User: The target is an SDR family oxidoreductase from Paenibacillus: MAFERFGRIDVLINGATYGAGYGKLGTVAAMSDEDWFKGVDGAAGTAFRCIREVLPYFEQGGGGSIVNFASMYGSVSPDPRIYGDSGANNPVNYGAGKAAVIQLTKYCAGHLSDKNIRVNCVSPGPFPNPAVQTDGAFLGELSRKTMLGRPGRAEELVGPVLLLASPASSYMTGANIVVDGGWTAW

The starting binder is a nanobody: DVQLVESGGGSVQAGGSLRLSCAASGRISSLNLAAWFRQAPGKEREFVVAIITARGSTSYADSVKGRFTISVDNAKDTVYLQMNSLKPEDTAVYYCAAMRINLDNFDVRFYWGLGTQVTVSS

A model of the two together, with the target as the first chain:
């Protein structure tokens, strides 16, 4: 997936997540084993498979940089109170999958370092898509949870990704770069 | 997918100027970053300049500040690099790059052009 988007294969970015088990079906009590697996594997399994597939190319090219996308919810629980009475939630499998991405990052950093391959992740906080941006009450809840008092903008992820992808981060491997407006630092 | 095609490279004497163009196959405004990188023979690819397309904010490598200028023409979906006061050490293959971040699933796409050669002779 992600490695095919770079004409020269020395950077892999694993951002995409395949989820399952939304709404009432995403609760601890109601989530099926099938949806649990899809959500956890959709994050960590996808990243793992992409890393495995890129290895021959990075080894042939003399090294590389892998940037995984985790989440603040891989490190802290979603606060269910931010959803009010809407019936929405963050499903139980999401943070589990993203926590697995954080640990996968560390594992691969340690085991691929002798191949001149660095492996790091970014943990975004609230970066609402355009549809969510029309929900003023929810945006208010997200904003209140950050120290910066607002959600992040897509371009604010560019710097962290470029840092990790480039030689400017040559001494960074196994790191989790938090970009969450202070959400997890209280 | 976005394709990036560079043009405008060539040979020039020290002190001269060149303007590189990078044509994007899609809307340049849908990208979060446009940038130029360069790679001299035997060296690692290095950052030259970037622009955050939504806000027009730019960042230049120290080695090119005051001599190089990045710009974006949204109507033509093209990124330019104006290179003035060129030096022999500016000799490199110049690559256009772009990044798009899809917030629905954090799908991050990074695009590279194939590069254009710039040669600055003494």
């Amino acid at each position: 997936m992600a490695f095919e988007r770079f004409g020269r294969i020395d950077v892999l970015i694993n951002g995409a997540t395949y989820g399952a088990g939304y709404g009432k079906l995403g609760t601890v009590a109601a989530m099926s084993d099938e949806d649990w697996f899809k959500g956890v594997d959709g994050a960590a399994g996808t990243a793992f498979r992409c890393i495995r597939e890129v290895l021959p190319y990075f080894e042939q090219g003399g090294g590389g940089s892998i940037v995984n996308f985790a989440s603040m919810y891989g490190s802290v629980s979603p606060d269910p109170r931010i959803y009010g009475d809407s019936g929405a939630n963050n499903p139980v499998n999401y943070g589990a999958g993203k926590a697995a991405v954080i640990q996968l990052t560390k594992y691969c950093a340690g085991h691929l370092s002798d191949k001149n391959i660095r492996v790091n992740c970014v943990s975004p906080g609230p970066f609402p898509n355009p549809a969510v941006q029309t929900d003023g009450a929810f945006l208010g809840e997200l904003s209140r949870k950050t120290m910066l008092g607002r959600p992040g903008r897509a371009e604010e992820l560019v710097g962290p990704v470029l840092l990790l992808a480039s030689p400017a981060s040559s001494y960074m491997t196994g790191a989790n770069i938090v970009v969450d407006g202070g959400w997890t630092a209280w | 997918d976005v394709q990036l095609v560079e043009s405008g490279g060539g040979s020039v004497q020290a002190g001269g100027s060149l303007r590189l163009s990078c044509a994007a196959s899609g809307r340049i405004s849908s990208l979060n970053l446009a940038a130029w990188f360069r790679q001299a023979p035997g060296k690692e690819r290095e950052f030259v300049v970037a622009i955050i397309t939504a806000r027009g904010s730019t960042s230049y490598a120290d080695s090119v500040k005051g001599r190089f200028t990045i710009s974006v023409d949204n109507a033509k979906d093209t990124v330019y690099l104006q290179m003035n006061s060129l030096k022999p050490e500016d000799t490199a293959v110049y690559y256009c790059a772009a990044m798009r971040i899809n917030l629905d699933n954090f799908d991050v796409r990074f695009y590279w052009g194939l590069g254009t050669q710039v040669t600055v002779s003494s």

Where do they meet?

Expert: The binder covers a largely hydrophobic target patch: helical Leu157, Val158, Val161 and Leu162, strand residues Ile13, Phe69 and Pro124, and loop residue Phe127. Arg153 and Glu155 form a charged edge. Numbering is sequential along each chain, not an antibody scheme. All structures and outcomes here are model predictions, so experiments might differ.

User: The binder's Leu33, in CDR1, rests on target Val158 and Leu162, while Arg109, in CDR3, has no steady partner. How do Leu33 to Thr and Arg109 to Trp affect complex formation?

Expert: It is predicted to be strongly disfavoured, with no reliable docking. Lost hydrophobic contact or the added bulk could be responsible. The starting sequence remains the working design.

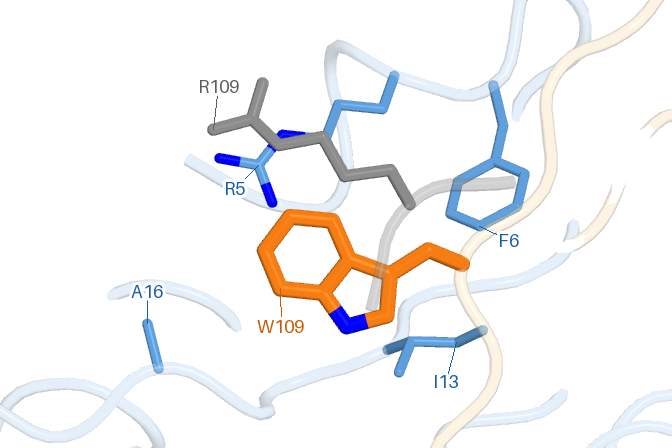
Arg109 to Trp, overlaid on the earlier pose near target Arg5, Phe6, Ile13 and Ala16, with the old side chain gray, the new orange and the target blue. The close-ups each come from a single predicted structure, whose polar contacts are dashed; a bond that most other predictions lack is treated as absent in the text.

User: In CDR3, Asp104 hydrogen-bonds to target Asn129, and Val108 touches target Ile13 and Phe69. Could Asp104 to Asn with Val108 to Leu cost some grip?

Expert: Yes, the predicted grip loosens sharply, and the pose becomes uncertain. Leucine may fit valine's space poorly, though the lost charge could also matter. Neither mutation is kept.

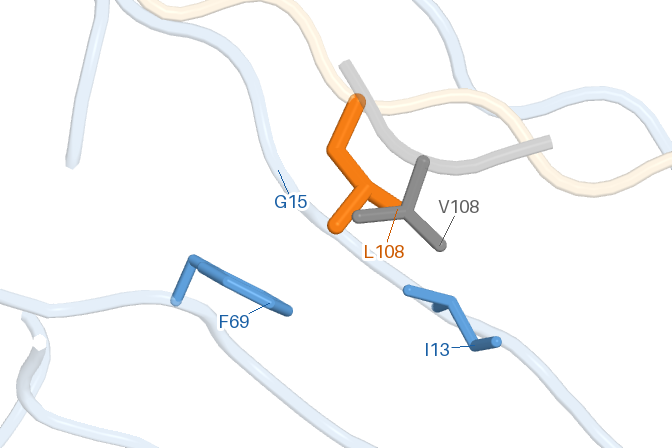
Val108 to Leu beside target Ile13, Gly15 and Phe69.

User: CDR3's Asn105 only grazes target Gly15, Ala16 and Thr17. Tell me whether Asn105 to Leu affects binding.

Expert: It seems to: predicted binding weakens greatly, with no dependable pose, so Asn105 stays. Such light contacts don't explain that; perhaps the loop needs a small polar residue here.

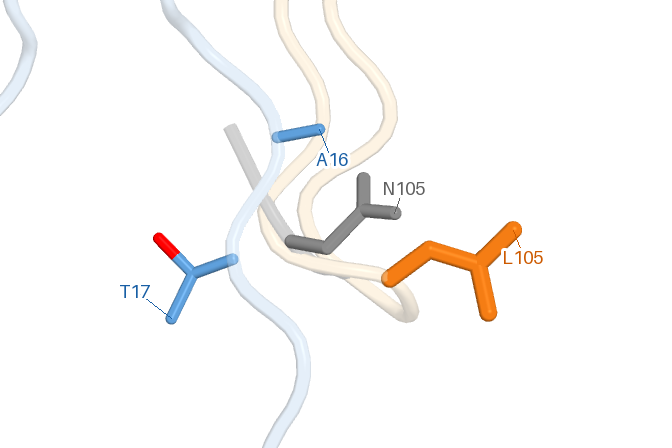
Asn105 to Leu near target Ala16 and Thr17.

User: CDR3's Phe106 sits against target Phe69, Pro124, Phe127 and Leu157. Which way does Phe106 to Trp shift affinity?

Expert: Upward; predicted affinity rises. Tryptophan keeps all four partners and gains a backbone-to-backbone hydrogen bond with target Ala16. The larger ring probably fills this hydrophobic pocket better. This mutant becomes the working design.

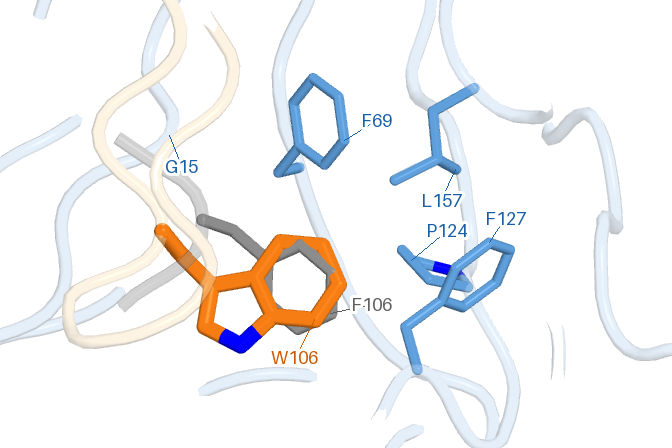
Phe106 to Trp among target Gly15, Phe69, Pro124, Phe127 and Leu157.

User: CDR2's Arg55 salt-bridges target Glu155 but lies against the like-charged Arg153. CDR3's Leu103 touches target Phe127, Asn129 and Ala154, and Asp104 now just brushes Asn129. Where does affinity move with Arg55 to Tyr, Leu103 to Ile and Asp104 to Ser?

Expert: Downward, in the model. Tyr55 hydrogen-bonds to both charged residues and Ser104 still brushes Asn129, but Ile103 loses Asn129. The binder's Ile101 also leaves target Ala154, and Trp106 loses its hydrogen bond, suggesting that CDR3 seats less well. All three are dropped.

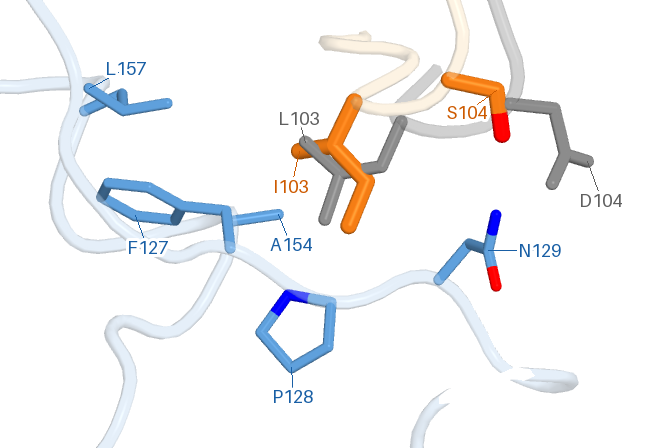
Leu103 to Ile and Asp104 to Ser near target Phe127, Asn129 and Ala154.

User: Asp104 to Tyr, at that faint contact with target Asn129: good idea or bad for binding?

Expert: Neither, really; predicted binding holds steady. Tyrosine lies on target Asn129 and Pro130, and contacts appear elsewhere, including a backbone hydrogen bond from binder Asn105 to target Thr17. More contact brings no clear gain, so Asp104 stays.

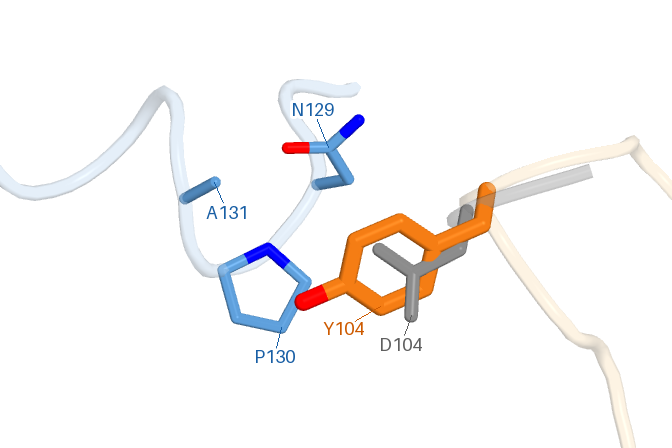
Asp104 to Tyr beside target Asn129, Pro130 and Ala131.

User: CDR3's Met99 covers target Val158, Val161 and Leu162. Predict complex formation with Met99 to Gln, plus Leu103 to Asp and Asp104 to Asn by the target's Phe127 and Asn129.

Expert: It is predicted to be heavily disfavoured, and no convincing pose emerges. Two hydrophobic side chains turn polar, probably making them costly to bury, though no single mutation can be blamed. The working design stands.

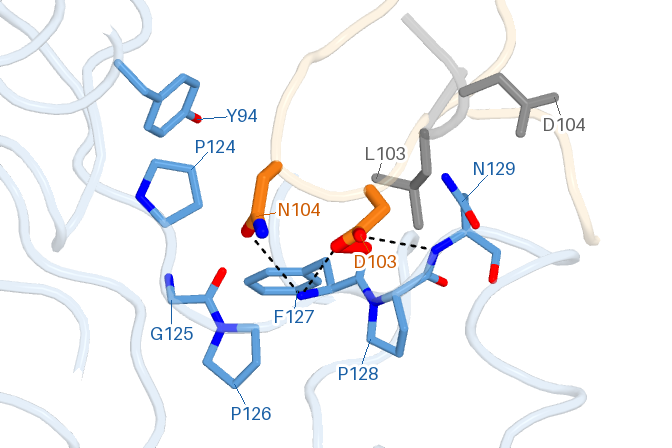
Leu103 to Asp and Asp104 to Asn near target Pro124, Phe127 and Asn129.

User: Could Met99 to Ile, on that same helix, cost grip when combined with Asp104 to Ser and Asn105 to Thr, both lightly touching target loops?

Expert: No, the predicted grip tightens. Ile99 keeps methionine's three partners, while Ser104 and Thr105 remain peripheral. The binder's Phe37 gains target Ser166, and its Phe110 gains Val11 and Ala165. The stiffer isoleucine may help seat the binder, but the credit belongs to the trio, which enters the working design.

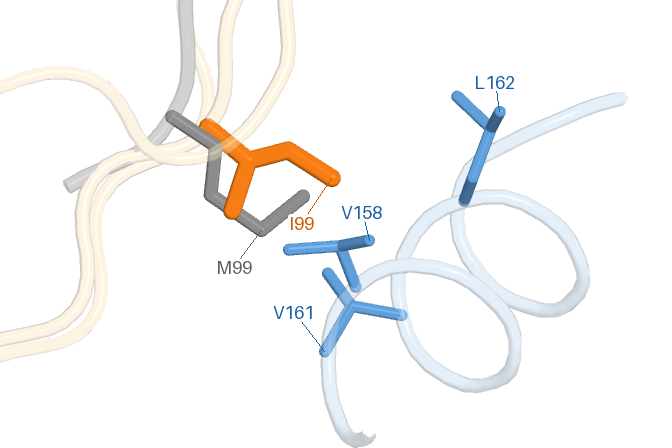
Met99 to Ile against target Val158, Val161 and Leu162.

User: CDR1's Asn32 skims target Ala154, Glu155 and Val158, and Ile99 covers the helix. Do Asn32 to Gln and Ile99 to Thr affect binding?

Expert: They seem to: predicted binding is much weaker. Gln32 settles on Ala154 and Glu155, but Thr99 only grazes Val158, and binder Leu33 and Phe37 both lose target Leu162. Threonine is probably too small and polar for this patch. Both are discarded.

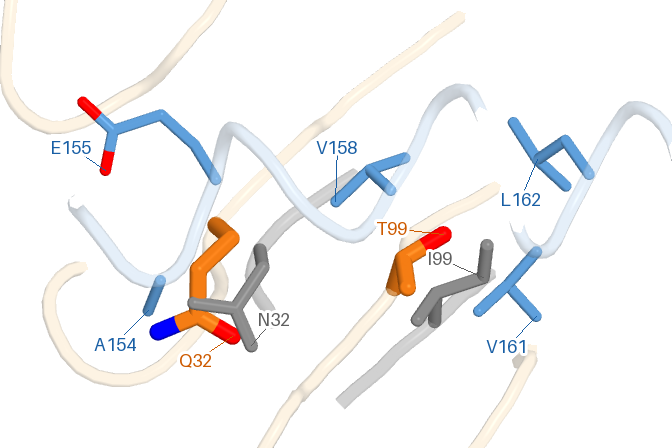
Asn32 to Gln and Ile99 to Thr along target Ala154, Glu155, Val158, Val161 and Leu162.

User: Predict how Leu33 to Ile, over target Val158 and Leu162, shifts affinity.

Expert: Steeply downward, by prediction, with no trustworthy pose, so Leu33 stays. Isoleucine is equally greasy, which points to shape: like the threonine tried earlier, it branches next to the backbone.

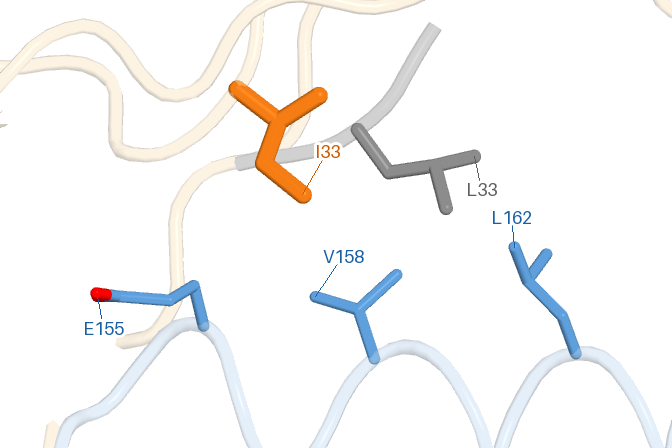
Leu33 to Ile near target Glu155, Val158 and Leu162.

User: And which direction with Leu33 to Ser, at the same spot?

Expert: Nowhere; computed affinity stays about level. Serine keeps Val158 and gives up Leu162. Leucine's bulk thus looks dispensable, and early branching is the likelier problem at this position. The working design keeps Leu33.

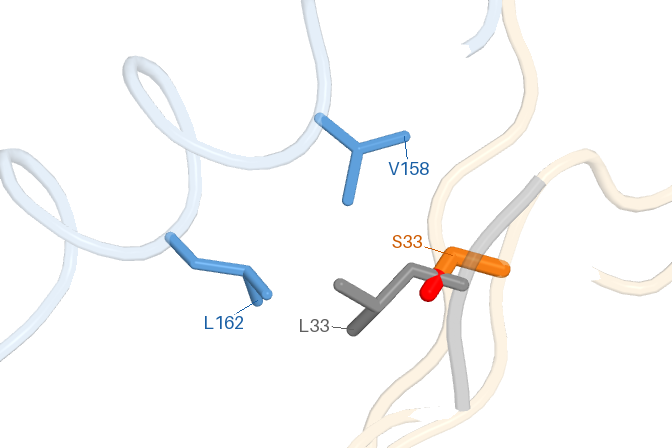
Leu33 to Ser beside target Val158 and Leu162.

User: Trp106 occupies its pocket, and Arg109 now hydrogen-bonds to the backbone of target Met1. Trp106 to Tyr with Arg109 to Lys: good idea or bad?

Expert: Bad idea, going by the prediction; binding drops a lot. Tyr106 loses target Phe127 and the Ala16 hydrogen bond, and Lys109 merely brushes target Ala2. Despite some new contacts, binder Leu33 and Phe37 slip off target Leu162. Tyrosine's hydroxyl may suit the pocket poorly, though the lysine could contribute. Neither is kept.

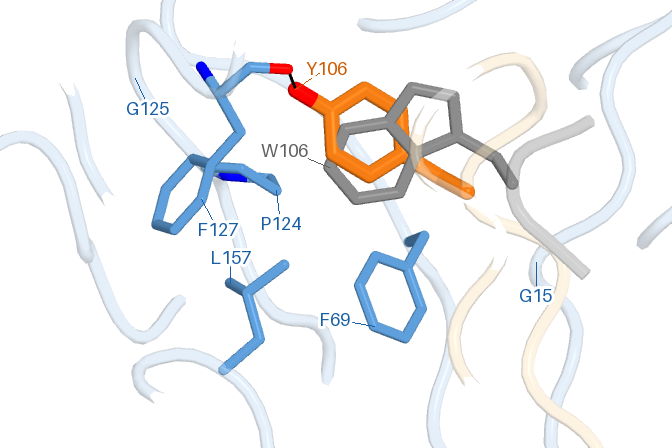
Trp106 to Tyr among target Phe69, Pro124, Phe127 and Leu157.

User: Arg55 now leans on target Glu155, still close to Arg153. What does Arg55 to His do to complex formation?

Expert: It is predicted to be essentially unaffected. Histidine hardly reaches Glu155 but removes the like-charge pairing, so loss and relief may cancel. Arg55 stays.

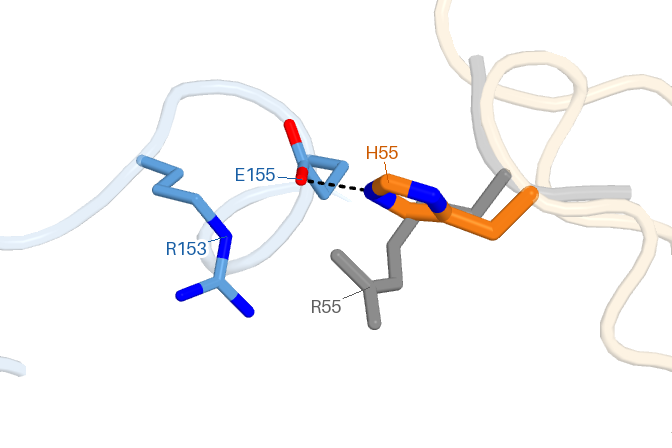
Arg55 to His near target Arg153 and Glu155.

User: Ile99 covers the target helix, Leu103 touches target Phe127, and Trp106 fills the pocket. Could Ile99 to Asn, Leu103 to His and Trp106 to Met cost grip?

Expert: Yes, the modelled grip loosens drastically, leaving no credible pose. Two hydrophobic contacts become polar and the large ring disappears, which together probably undo the core. The mutant is set aside.

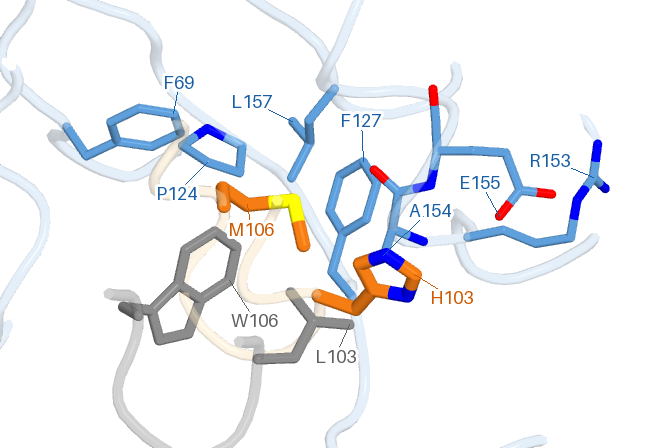
Trp106 to Met and Leu103 to His, overlaid on the earlier pose near target Phe69, Pro124, Phe127, Ala154 and Leu157.

User: Arg55 lies by target Arg153 and Glu155, and CDR3's Tyr111 grazes target Glu4. Do Arg55 to Glu and Tyr111 to Arg affect binding?

Expert: They seem to: predicted binding improves. Glu55 forms a salt bridge with Arg153, although it sits near the like-charged Glu155. Arg111 has no steady partner, and binder Arg45 gains target Pro167. The salt bridge is a plausible cause, but neither mutation is tested alone. Both are kept.

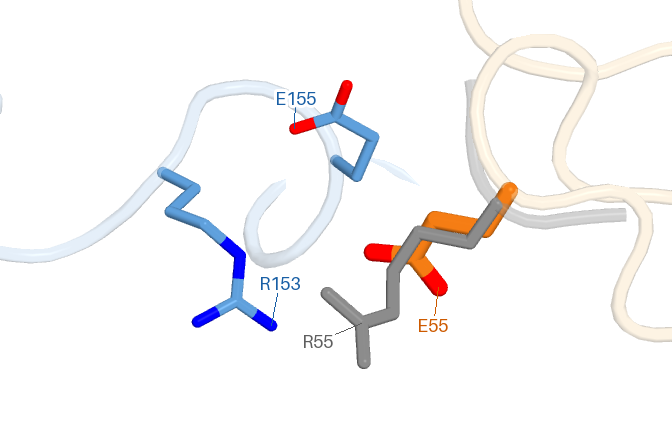
Arg55 to Glu beside target Arg153 and Glu155.

User: Which design is best overall?

Expert: That mutant, predicted to bind far better than the start, with a confidently modelled interface. It carries Glu55, Ile99, Ser104, Thr105, Trp106 and Arg111: DVQLVESGGGSVQAGGSLRLSCAASGRISSLNLAAWFRQAPGKEREFVVAIITAEGSTSYADSVKGRFTISVDNAKDTVYLQMNSLKPEDTAVYYCAAIRINLSTWDVRFRWGLGTQVTVSS

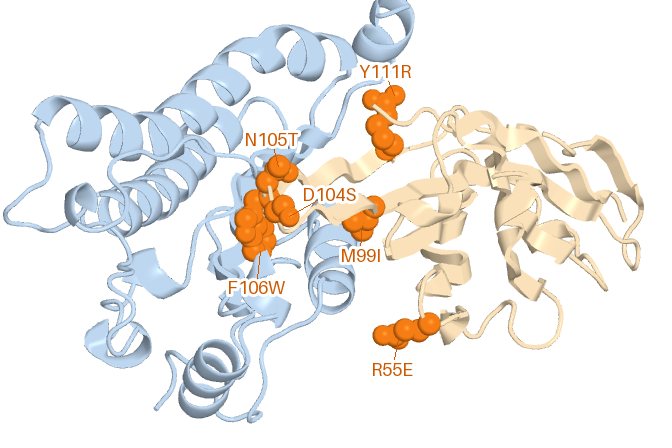
The whole final complex, with the target pale blue, the binder pale orange and side chains that differ from the start as orange spheres.

User: So what does this target want from a binder?

Expert: The predictions favour a hydrophobic CDR3. Binder position 106 does best with tryptophan, against target Phe69, Pro124, Phe127 and Leu157. Position 99 suits isoleucine or methionine, over target Val158, Val161 and Leu162. The binder's Ile101, Leu103, Val108 and Phe110 extend that surface, with framework Phe37 alongside. At the charged edge, the best design pairs Glu55 with target Arg153, while position 104 tolerates aspartate, serine or tyrosine.

The predictions argue against leucine at 105 and against early branching at 33, where leucine or serine serves. They also discourage polar residues at 99 and 103 and smaller replacements for Trp106, although that evidence comes from combined mutations.